# Minibinder design against the flagellar secretion chaperone FliS

The target is FliS from the Terrabacteria group.

Target sequence: MAGGRTGGDDVTPTGYRAYQKVQVETASPYKWIPMLFREACISTEMAIEAIGRKDYPLANERLIKAQEILMELMGALDLRVEIAQNLHQLYAYIHGLLVEGNVKKDTAVLGQALGMLKELYETWSAAERSVQAGAATAGGGVSVAR

Starting binder, 76 residues: MRKLTPAEKRRRRKRLPELLEAAVEAGARFVAYRPEKKRIGGKNPELDRKFQEALKEYLKKLRAFIILYFEIKYND

Computed backbone of the complex, before any changes:
């Protein structure tokens, strides 16, 4: 969709849609970002459990999945925006913990990563709930129905 | 139904830059205290505590900014 781009005003439309740029899916960022963090949490939890029973192939598979999710989240950020640079640094730190924990099979390191992933999941889930609550009250259907 | 008053919209718009600035500042502190490769082999409890404090503040400020930013973006 090259013709659909607003070309000359890249700060306005493309900057505000940084998270949507790569994944032109049907879902908005406030929906798919918390989904990705939930999947990263689940994958990391499964890996910790797998390490506990010495199922290292499963642990590796799950941690590579979590790492790929973090890479996708980082890749979706528009680094021209300062807050996105800060987010990228946070995500990169978590990604590094997942790599280190996988290499060392260190569940304490992975537990640190999981704690941070859970905080981010809660953050983005709260943002999703806030958007949806506002959409329900502002969803002109109620006003129009009068 | 519950429509924001003009005063409420003005208050939200004034808060967003403040929340952004707070999140950026907290993020910079997180980056400044993030463990370096050289430090990985050695423990420093005071620096580790400062990092955890900076991380906690960053996540708090980031949450406040992200929630309001997306509220405004999708509902204003």
């Amino acid at each position: 969709m090259a013709g659909g781009r607003t070309g000359g005003d890249d700060v306005t439309p493309t900057g505000y849609r940084a998270y949507q740029k790569v994944q032109v899916e049907t879902a908005s960022p406030y929906k798919w970002i918390p989904m990705l963090f939930r999947e990263a949490c689940i994958s990391t939890e499964m890996a910790i459990e797998a390490i506990g029973r010495k199922d290292y192939p499963l642990a590796n598979e799950r941690l590579i999945k979590a790492q790929e999710i973090l890479m996708e989240l980082m890749g979706a950020l528009d680094l021209r925006v300062e807050i996105a640079q800060n987010l990228h640094q946070l995500y990169a730190y978590i990604h590094g913990l997942l790599v280190e924990g996988n290499v060392k099979k260190d569940t304490a390191v992975l537990g640190q990563a999981l704690g941070m992933l859970k905080e981010l999941y809660e953050t983005w889930s709260a943002a999703e709930r806030s958007v949806q609550a506002g959409a329900a009250t502002a969803g002109g259907g109620v006003s129009v129905a009068r | 139904m519950r429509k924001l008053t003009p005063a409420e919209k003005r208050r939200r718009r004034k808060r967003l830059p403040e929340l952004l600035e707070a999140a950026v500042e907290a993020g910079a502190r997180f980056v400044a205290y993030r463990p370096e490769k050289k430090r990985i082999g050695g423990k420093n409890p005071e620096l580790d505590r400062k990092f955890q404090e900076a991380l906690k503040e960053y996540l708090k400020k980031l949450r406040a900014f992200i929630i309001l930013y997306f509220e405004i973006k999708y509902n204003d």

All structures and binding effects here are computed, not measured.

## 1. Ala28 to Arg

Carrying Ala28 to Arg, the binder probably binds more strongly than the starting design. Ala28, on the binder's first helix, only grazes the target's Asn86, whereas arginine reaches the target's Glu82 and forms a salt bridge. That charge pairing likely explains the gain, perhaps helped by a new backbone hydrogen bond from binder Val24 to target Asn86. This mutant becomes the running best.

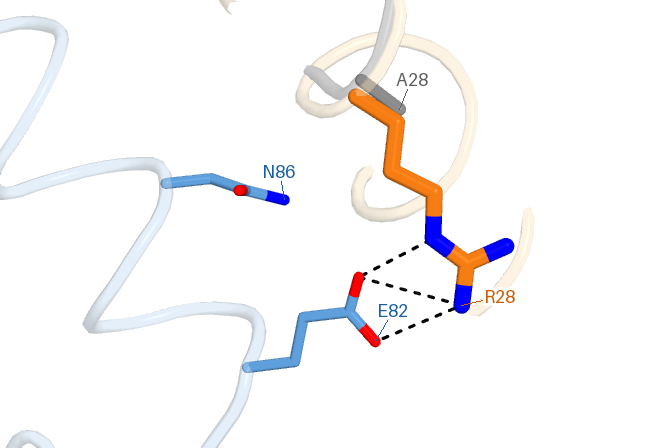
Ala28 to Arg near Glu82 and Asn86, with the old side chain gray, the new one orange and target residues blue. Only one of the repeated predictions is pictured each time, with dashes for its possible hydrogen bonds; the description keeps to bonds found in a majority of the models.

## 2. Val24 to Asn

Swapped into the running best, Val24 to Asn does not alter predicted binding. Valine, on the first helix, rests against the target's Glu82 and Ile83 and makes a backbone hydrogen bond to Asn86. Asparagine instead hydrogen-bonds to Glu82 and the Ile83 backbone, apparently an even trade. Val24 stays.

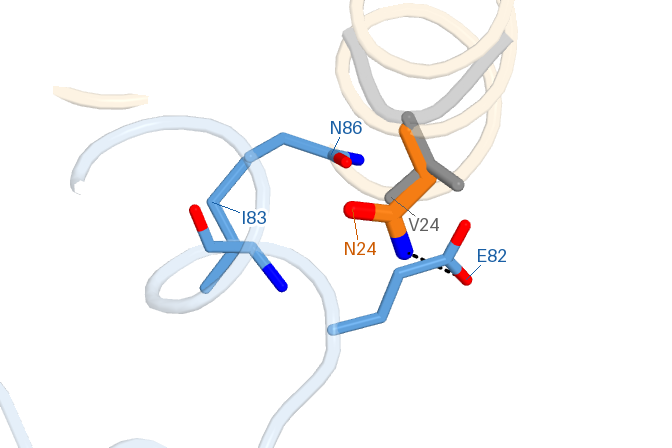
Val24 to Asn, with the target's Glu82, Ile83 and Asn86.

## 3. Phe30 to Leu

Adding Phe30 to Leu to the binder is predicted to weaken binding. The first-helix ring lies against the target's Gln89, Leu90 and Tyr93, while leucine only brushes Leu90. Binder Tyr58 also loses its hydrogen bonds to the target backbone. The smaller side chain seems unable to cover this patch, and Phe30 is kept.

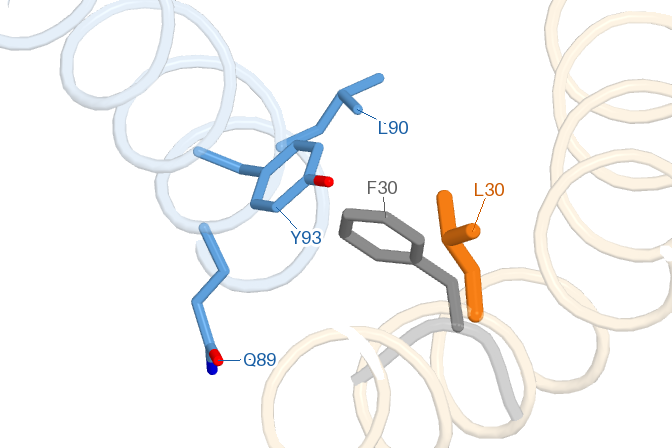
Phe30 to Leu, with the target's Gln89, Leu90 and Tyr93.

## 4. Met1 to Gly

With Met1 to Gly in place, the modelled target is engaged as well as by the running best. Either residue sits in the binder's N-terminal loop and hardly meets the target's Thr137, so there is probably little to lose. The edit is not adopted.

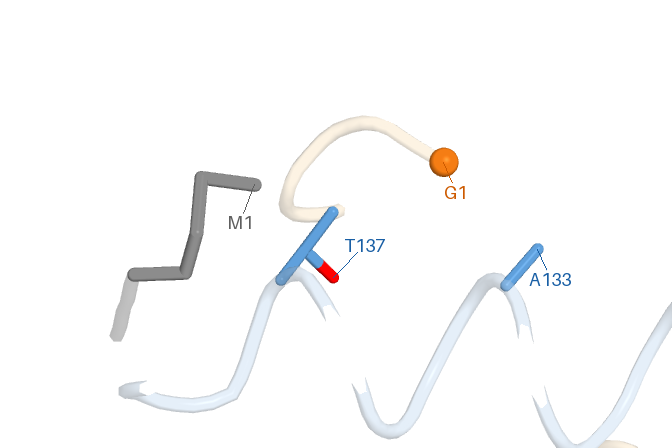
Met1 to Gly near the target's Ala133 and Thr137, with the old binder laid onto the new pose.

## 5. Leu59 to Val

Against the target, the Leu59 to Val mutant performs worse than the running best in the predictions. From the binder's second helix, leucine nestles against the target's Glu119 and Leu120. Valine loses Leu120 and scarcely reaches Glu119, suggesting that it is too short to fill the space. Leu59 remains.

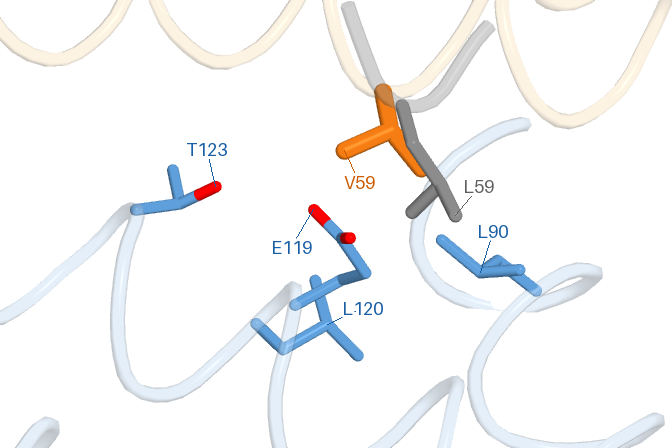
Leu59 to Val, with the target's Leu90, Glu119, Leu120 and Thr123.

## 6. Arg63 to Lys

Should Arg63 to Lys be adopted, the target is expected to be held equally tightly. Arginine, on the second helix, lies against the target's Glu122 and Thr123. Lysine keeps only Thr123, so the Glu122 contact seems dispensable. The running best is unchanged.

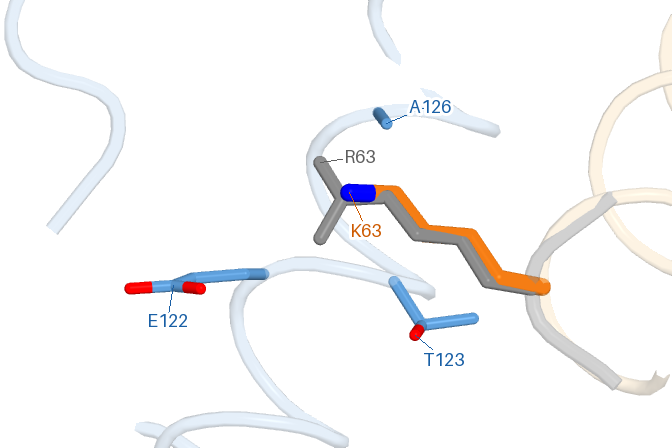
Arg63 to Lys, with the target's Glu122, Thr123 and Ala126.

## 7. Arg63 to Gln

Carrying Arg63 to Gln, the design is probably a weaker binder than the running best. Glutamine keeps the target's Thr123 and exchanges Glu122 for Ala126. Elsewhere, binder Phe30 loses target Gln89, and binder Ile66 loses target Thr123. These indirect losses may matter, but the contacts at position 63 offer no clear explanation. Arg63 stays.

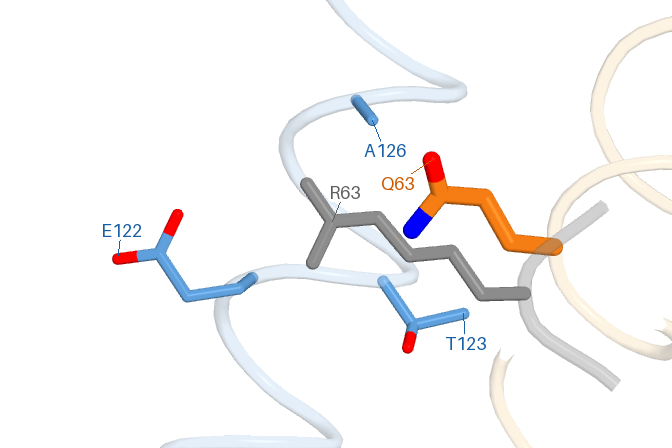
Arg63 to Gln, with the target's Glu122, Thr123 and Ala126.

## 8. Tyr58 to Leu

Swapped into the running best, Tyr58 to Leu impairs predicted binding. This second-helix tyrosine packs against the target's Asn86 and Leu90 and hydrogen-bonds to the backbone of Asn86 and Leu87. Leucine retains only Leu90, and the binder shifts on the target. The ring's broad surface may help seat the binder, although this edit removes ring and hydroxyl together. Tyr58 is retained.

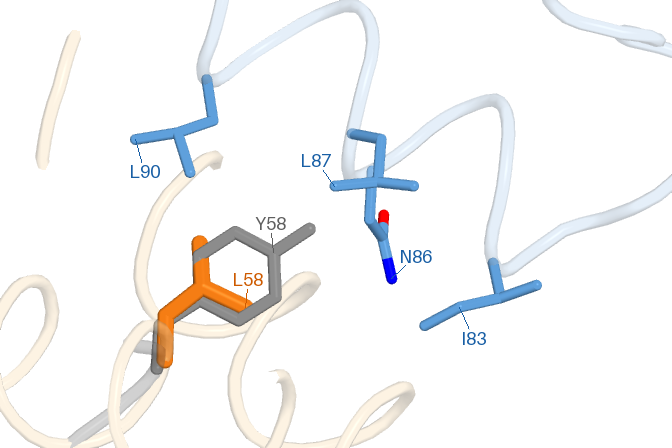
Tyr58 to Leu, with the target's Ile83, Asn86, Leu87 and Leu90.

## 9. Lys3 to Arg

Adding Lys3 to Arg should make no difference to predicted binding. Lysine, in the N-terminal loop, has no lasting contact with the target, and arginine only skims the target's Thr137. The swap preserves charge at the fringe of the interface and is not carried forward.

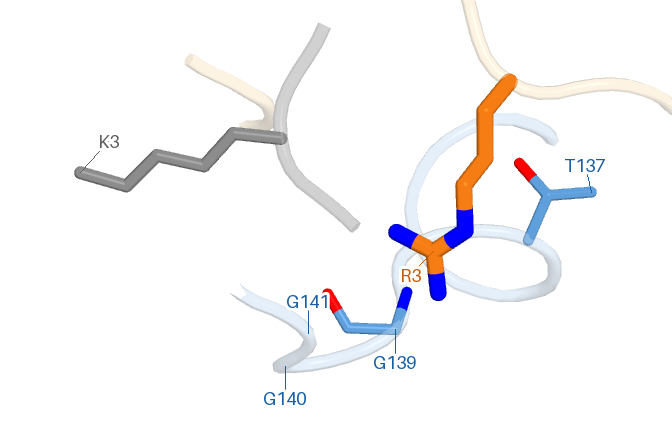
Lys3 to Arg near the target's Thr137 and Gly139 to Gly141, with the old binder laid onto the new pose.

## 10. Pro35 to Gln

With Pro35 to Gln in place, the target is predicted to be engaged better than by the running best. Proline, on the first helix, grazes the target's Tyr93, and glutamine makes no persistent target contact, so direct interactions do not explain the gain. Proline lacks the amide hydrogen used in helical hydrogen bonding, and replacing it may let the helix settle. Consistent with this, binder Arg28 gains packing against target Glu82, as does binder Val31 against target Asn86. This mutant, carrying Arg28 and Gln35, becomes the running best.

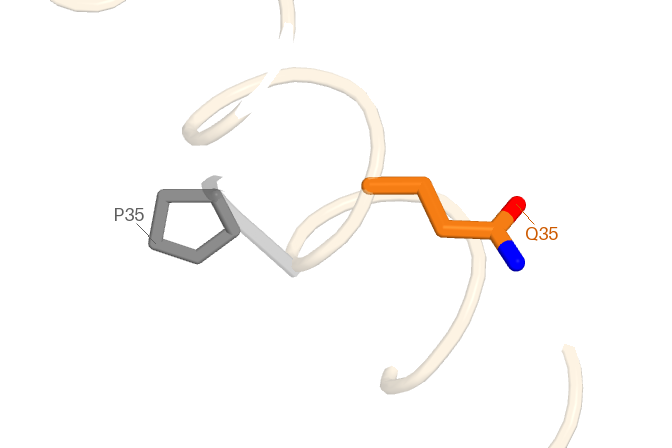
Pro35 to Gln, with the old binder laid onto the new pose and no target residue close enough to draw.

## 11. Arg63 to Lys

Against the target, the Arg63 to Lys mutant is predicted to perform on par with the new running best. Here arginine hydrogen-bonds to the backbone of the target's Glu122 and lies against Thr123. Lysine keeps only Thr123, so that hydrogen bond appears to add little. Arg63 remains.

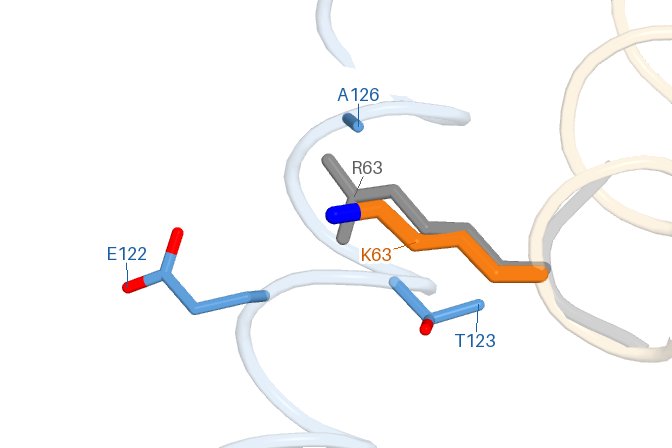
Arg63 to Lys, with the target's Glu122, Thr123 and Ala126.

## 12. Val31 to Ile

Should Val31 to Ile be adopted, the modelled target is held just as tightly. Both β-branched side chains reach from the first helix to the target's Asn86 and Gln89. The extra carbon finds no new partner, which may be why it brings no benefit. Val31 stays.

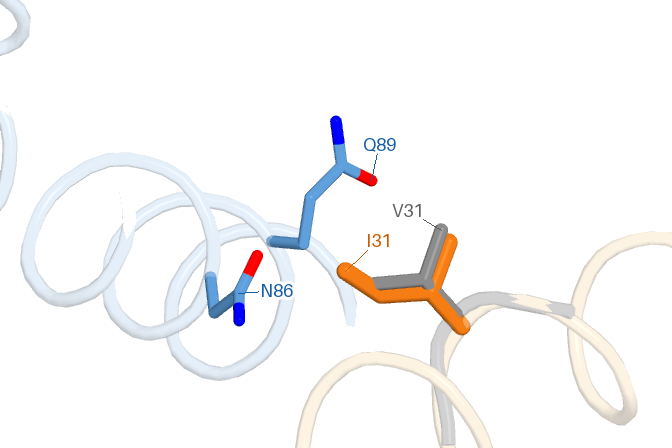
Val31 to Ile, with the target's Asn86 and Gln89.

## 13. Val24 to Asn

Carrying Val24 to Asn, the binder probably binds no differently from the running best. Asparagine again replaces valine's Ile83 packing and Asn86 backbone bond on the target with hydrogen bonds to Glu82 and the Ile83 backbone. The site seems to accept a compact side chain, polar or not. The edit is dropped.

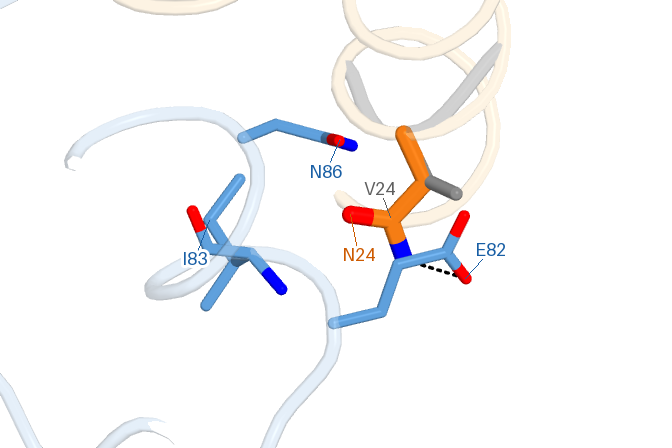
Val24 to Asn, with the target's Glu82, Ile83 and Asn86.

## 14. Leu20 to Phe

Swapped into the running best, Leu20 to Phe leaves computed binding unaltered. Both first-helix side chains rest on the target's Ile83. Either hydrophobic group appears sufficient, and the ring reaches nothing further. Leu20 is kept.

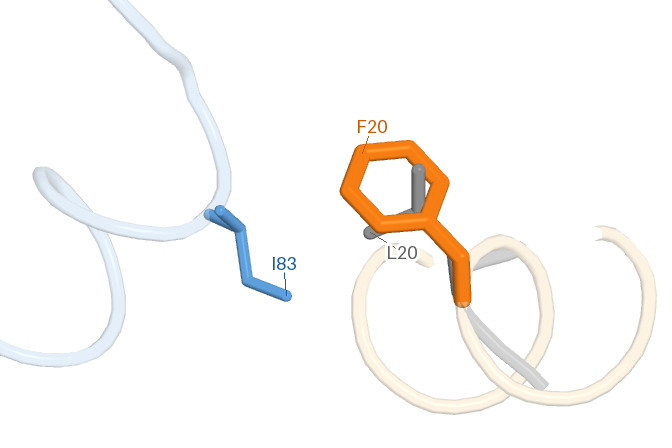
Leu20 to Phe, with the target's Ile83.

## 15. Leu59 to Trp

Adding Leu59 to Trp is predicted to make binding far weaker. Tryptophan keeps leucine's partners on the target, Glu119 and Leu120, and adds Leu90 and Met116. Touching more residues need not mean a better fit, and the bulky indole probably crowds the site. Since valine also fares worse, the space seems suited to leucine, which stays.

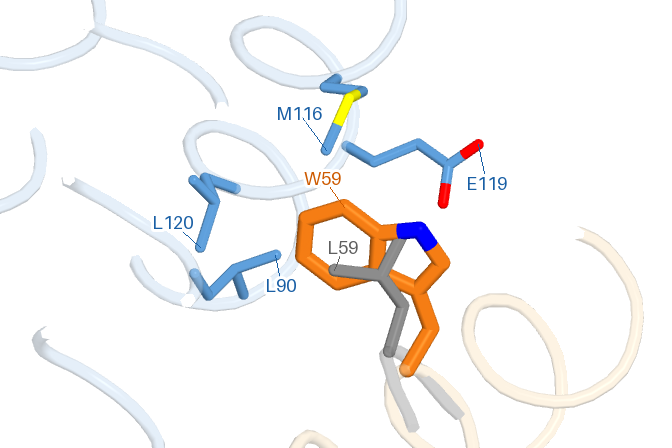
Leu59 to Trp, with the target's Leu90, Met116, Glu119 and Leu120.

## 16. Arg63 to Pro

With Arg63 to Pro in place, the modelled target is engaged as well as by the running best. Proline keeps the target's Thr123 but loses the Glu122 backbone bond. Elsewhere, binder Val24 and Tyr58 lose hydrogen bonds to target Asn86, while new packing, such as binder Phe70 against target Ile33, may compensate. This tolerance is surprising within a helix, and it argues against lost charge as the reason for glutamine's result. Arg63 is retained.

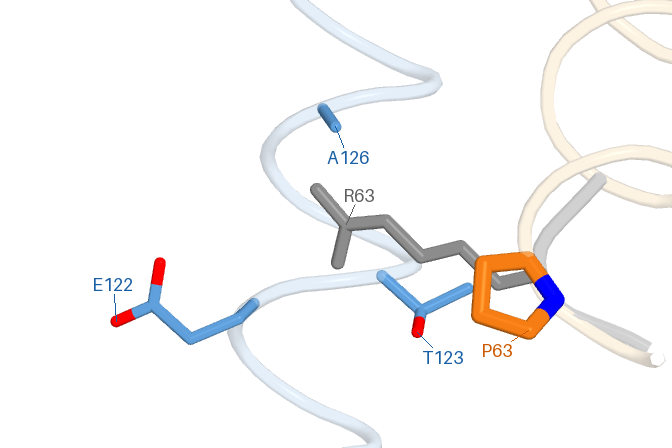
Arg63 to Pro, with the target's Glu122, Thr123 and Ala126.

## 17. Glu71 to Tyr

Against the target, the Glu71 to Tyr mutant is expected to match the running best. Glutamate, late in the second helix, hydrogen-bonds to the target's Ser130, whereas tyrosine lies against Gly134. Packing seems able to stand in for the polar contact. The edit is not adopted.

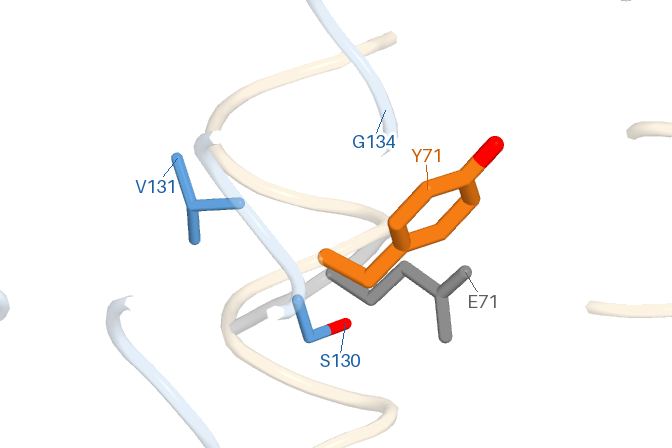
Glu71 to Tyr, with the target's Ser130, Val131 and Gly134.

## 18. Tyr58 to Phe

Should Tyr58 to Phe be adopted, the target is predicted to be held equally tightly. Phenylalanine loses the hydrogen bonds to the backbone of the target's Asn86 and Leu87, but still packs against Asn86 and Leu90. Set beside the leucine result, this suggests that the ring matters more than the hydroxyl. Tyr58 stays.

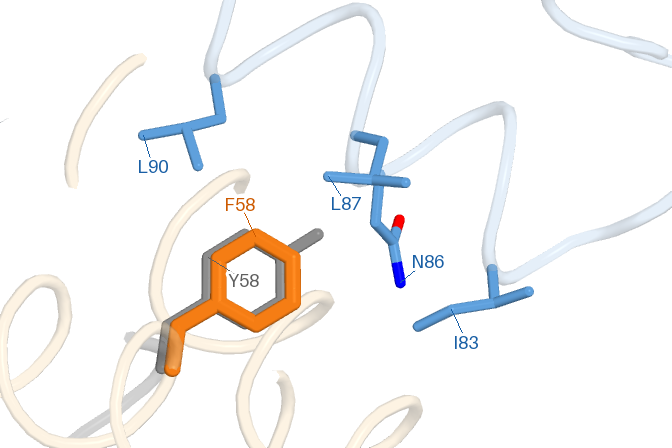
Tyr58 to Phe, with the target's Ile83, Asn86, Leu87 and Leu90.

## 19. Ile66 to Met

Carrying Ile66 to Met, the design is probably a weaker binder than the running best. Isoleucine, on the second helix, contacts the target's Thr123 and Trp124, while methionine keeps only Trp124. The branched side chain likely fills this spot better than a flexible, linear one. Ile66 is kept.

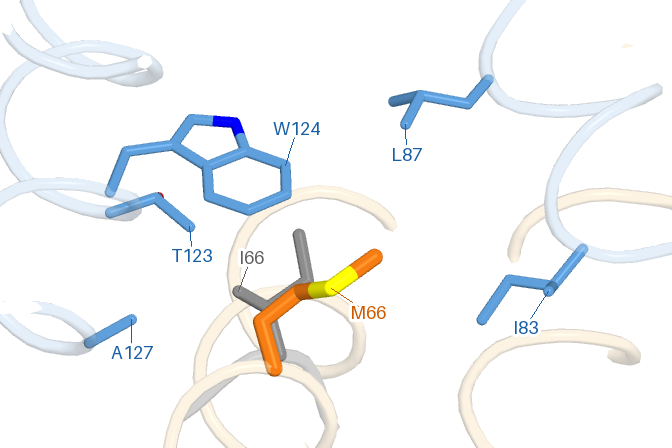
Ile66 to Met, with the target's Ile83, Leu87, Thr123, Trp124 and Ala127.

## The final design and what FliS wants

The overall best is mutant 10, which carries Ala28 to Arg and Pro35 to Gln. Its interface is confidently modelled, and it is predicted to bind far better than the starting design.

Final binder: MRKLTPAEKRRRRKRLPELLEAAVEAGRRFVAYRQEKKRIGGKNPELDRKFQEALKEYLKKLRAFIILYFEIKYND

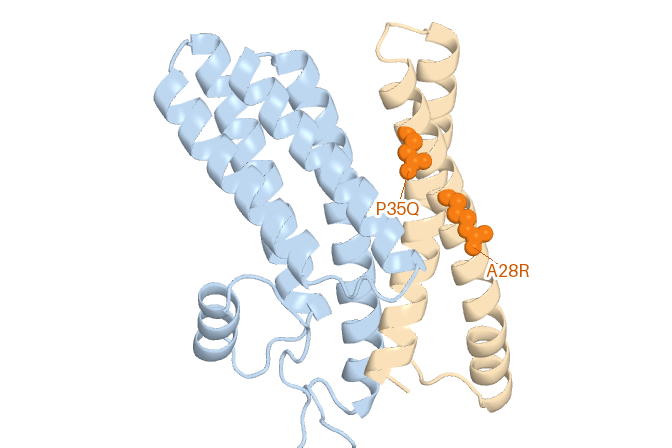
The whole final complex, with the target pale blue, the binder pale orange and side chains that differ from the start as orange spheres.

The predictions favor a pair of helices bearing well-fitted hydrophobic side chains. The binder needs a ring at position 30 for the target's Gln89, Leu90 and Tyr93, and tyrosine or phenylalanine at 58 for the target's Asn86 and Leu90. Binder Leu59 suits the target's Glu119 and Leu120, and binder Ile66 suits its Thr123 and Trp124. Binder Phe70 and Tyr74 extend the interface toward target Tyr30, though neither is varied here.

Around that core, the predictions favor arginine at binder position 28, paired with target Glu82, and glutamine over proline at 35. Binder positions 1, 3, 20, 24, 31 and 71 accept the alternatives tried without gain, and 63 accepts lysine or proline. The edits to avoid are leucine in place of either ring at 30 or 58, glutamine at 63, methionine at 66, and valine or especially tryptophan at 59.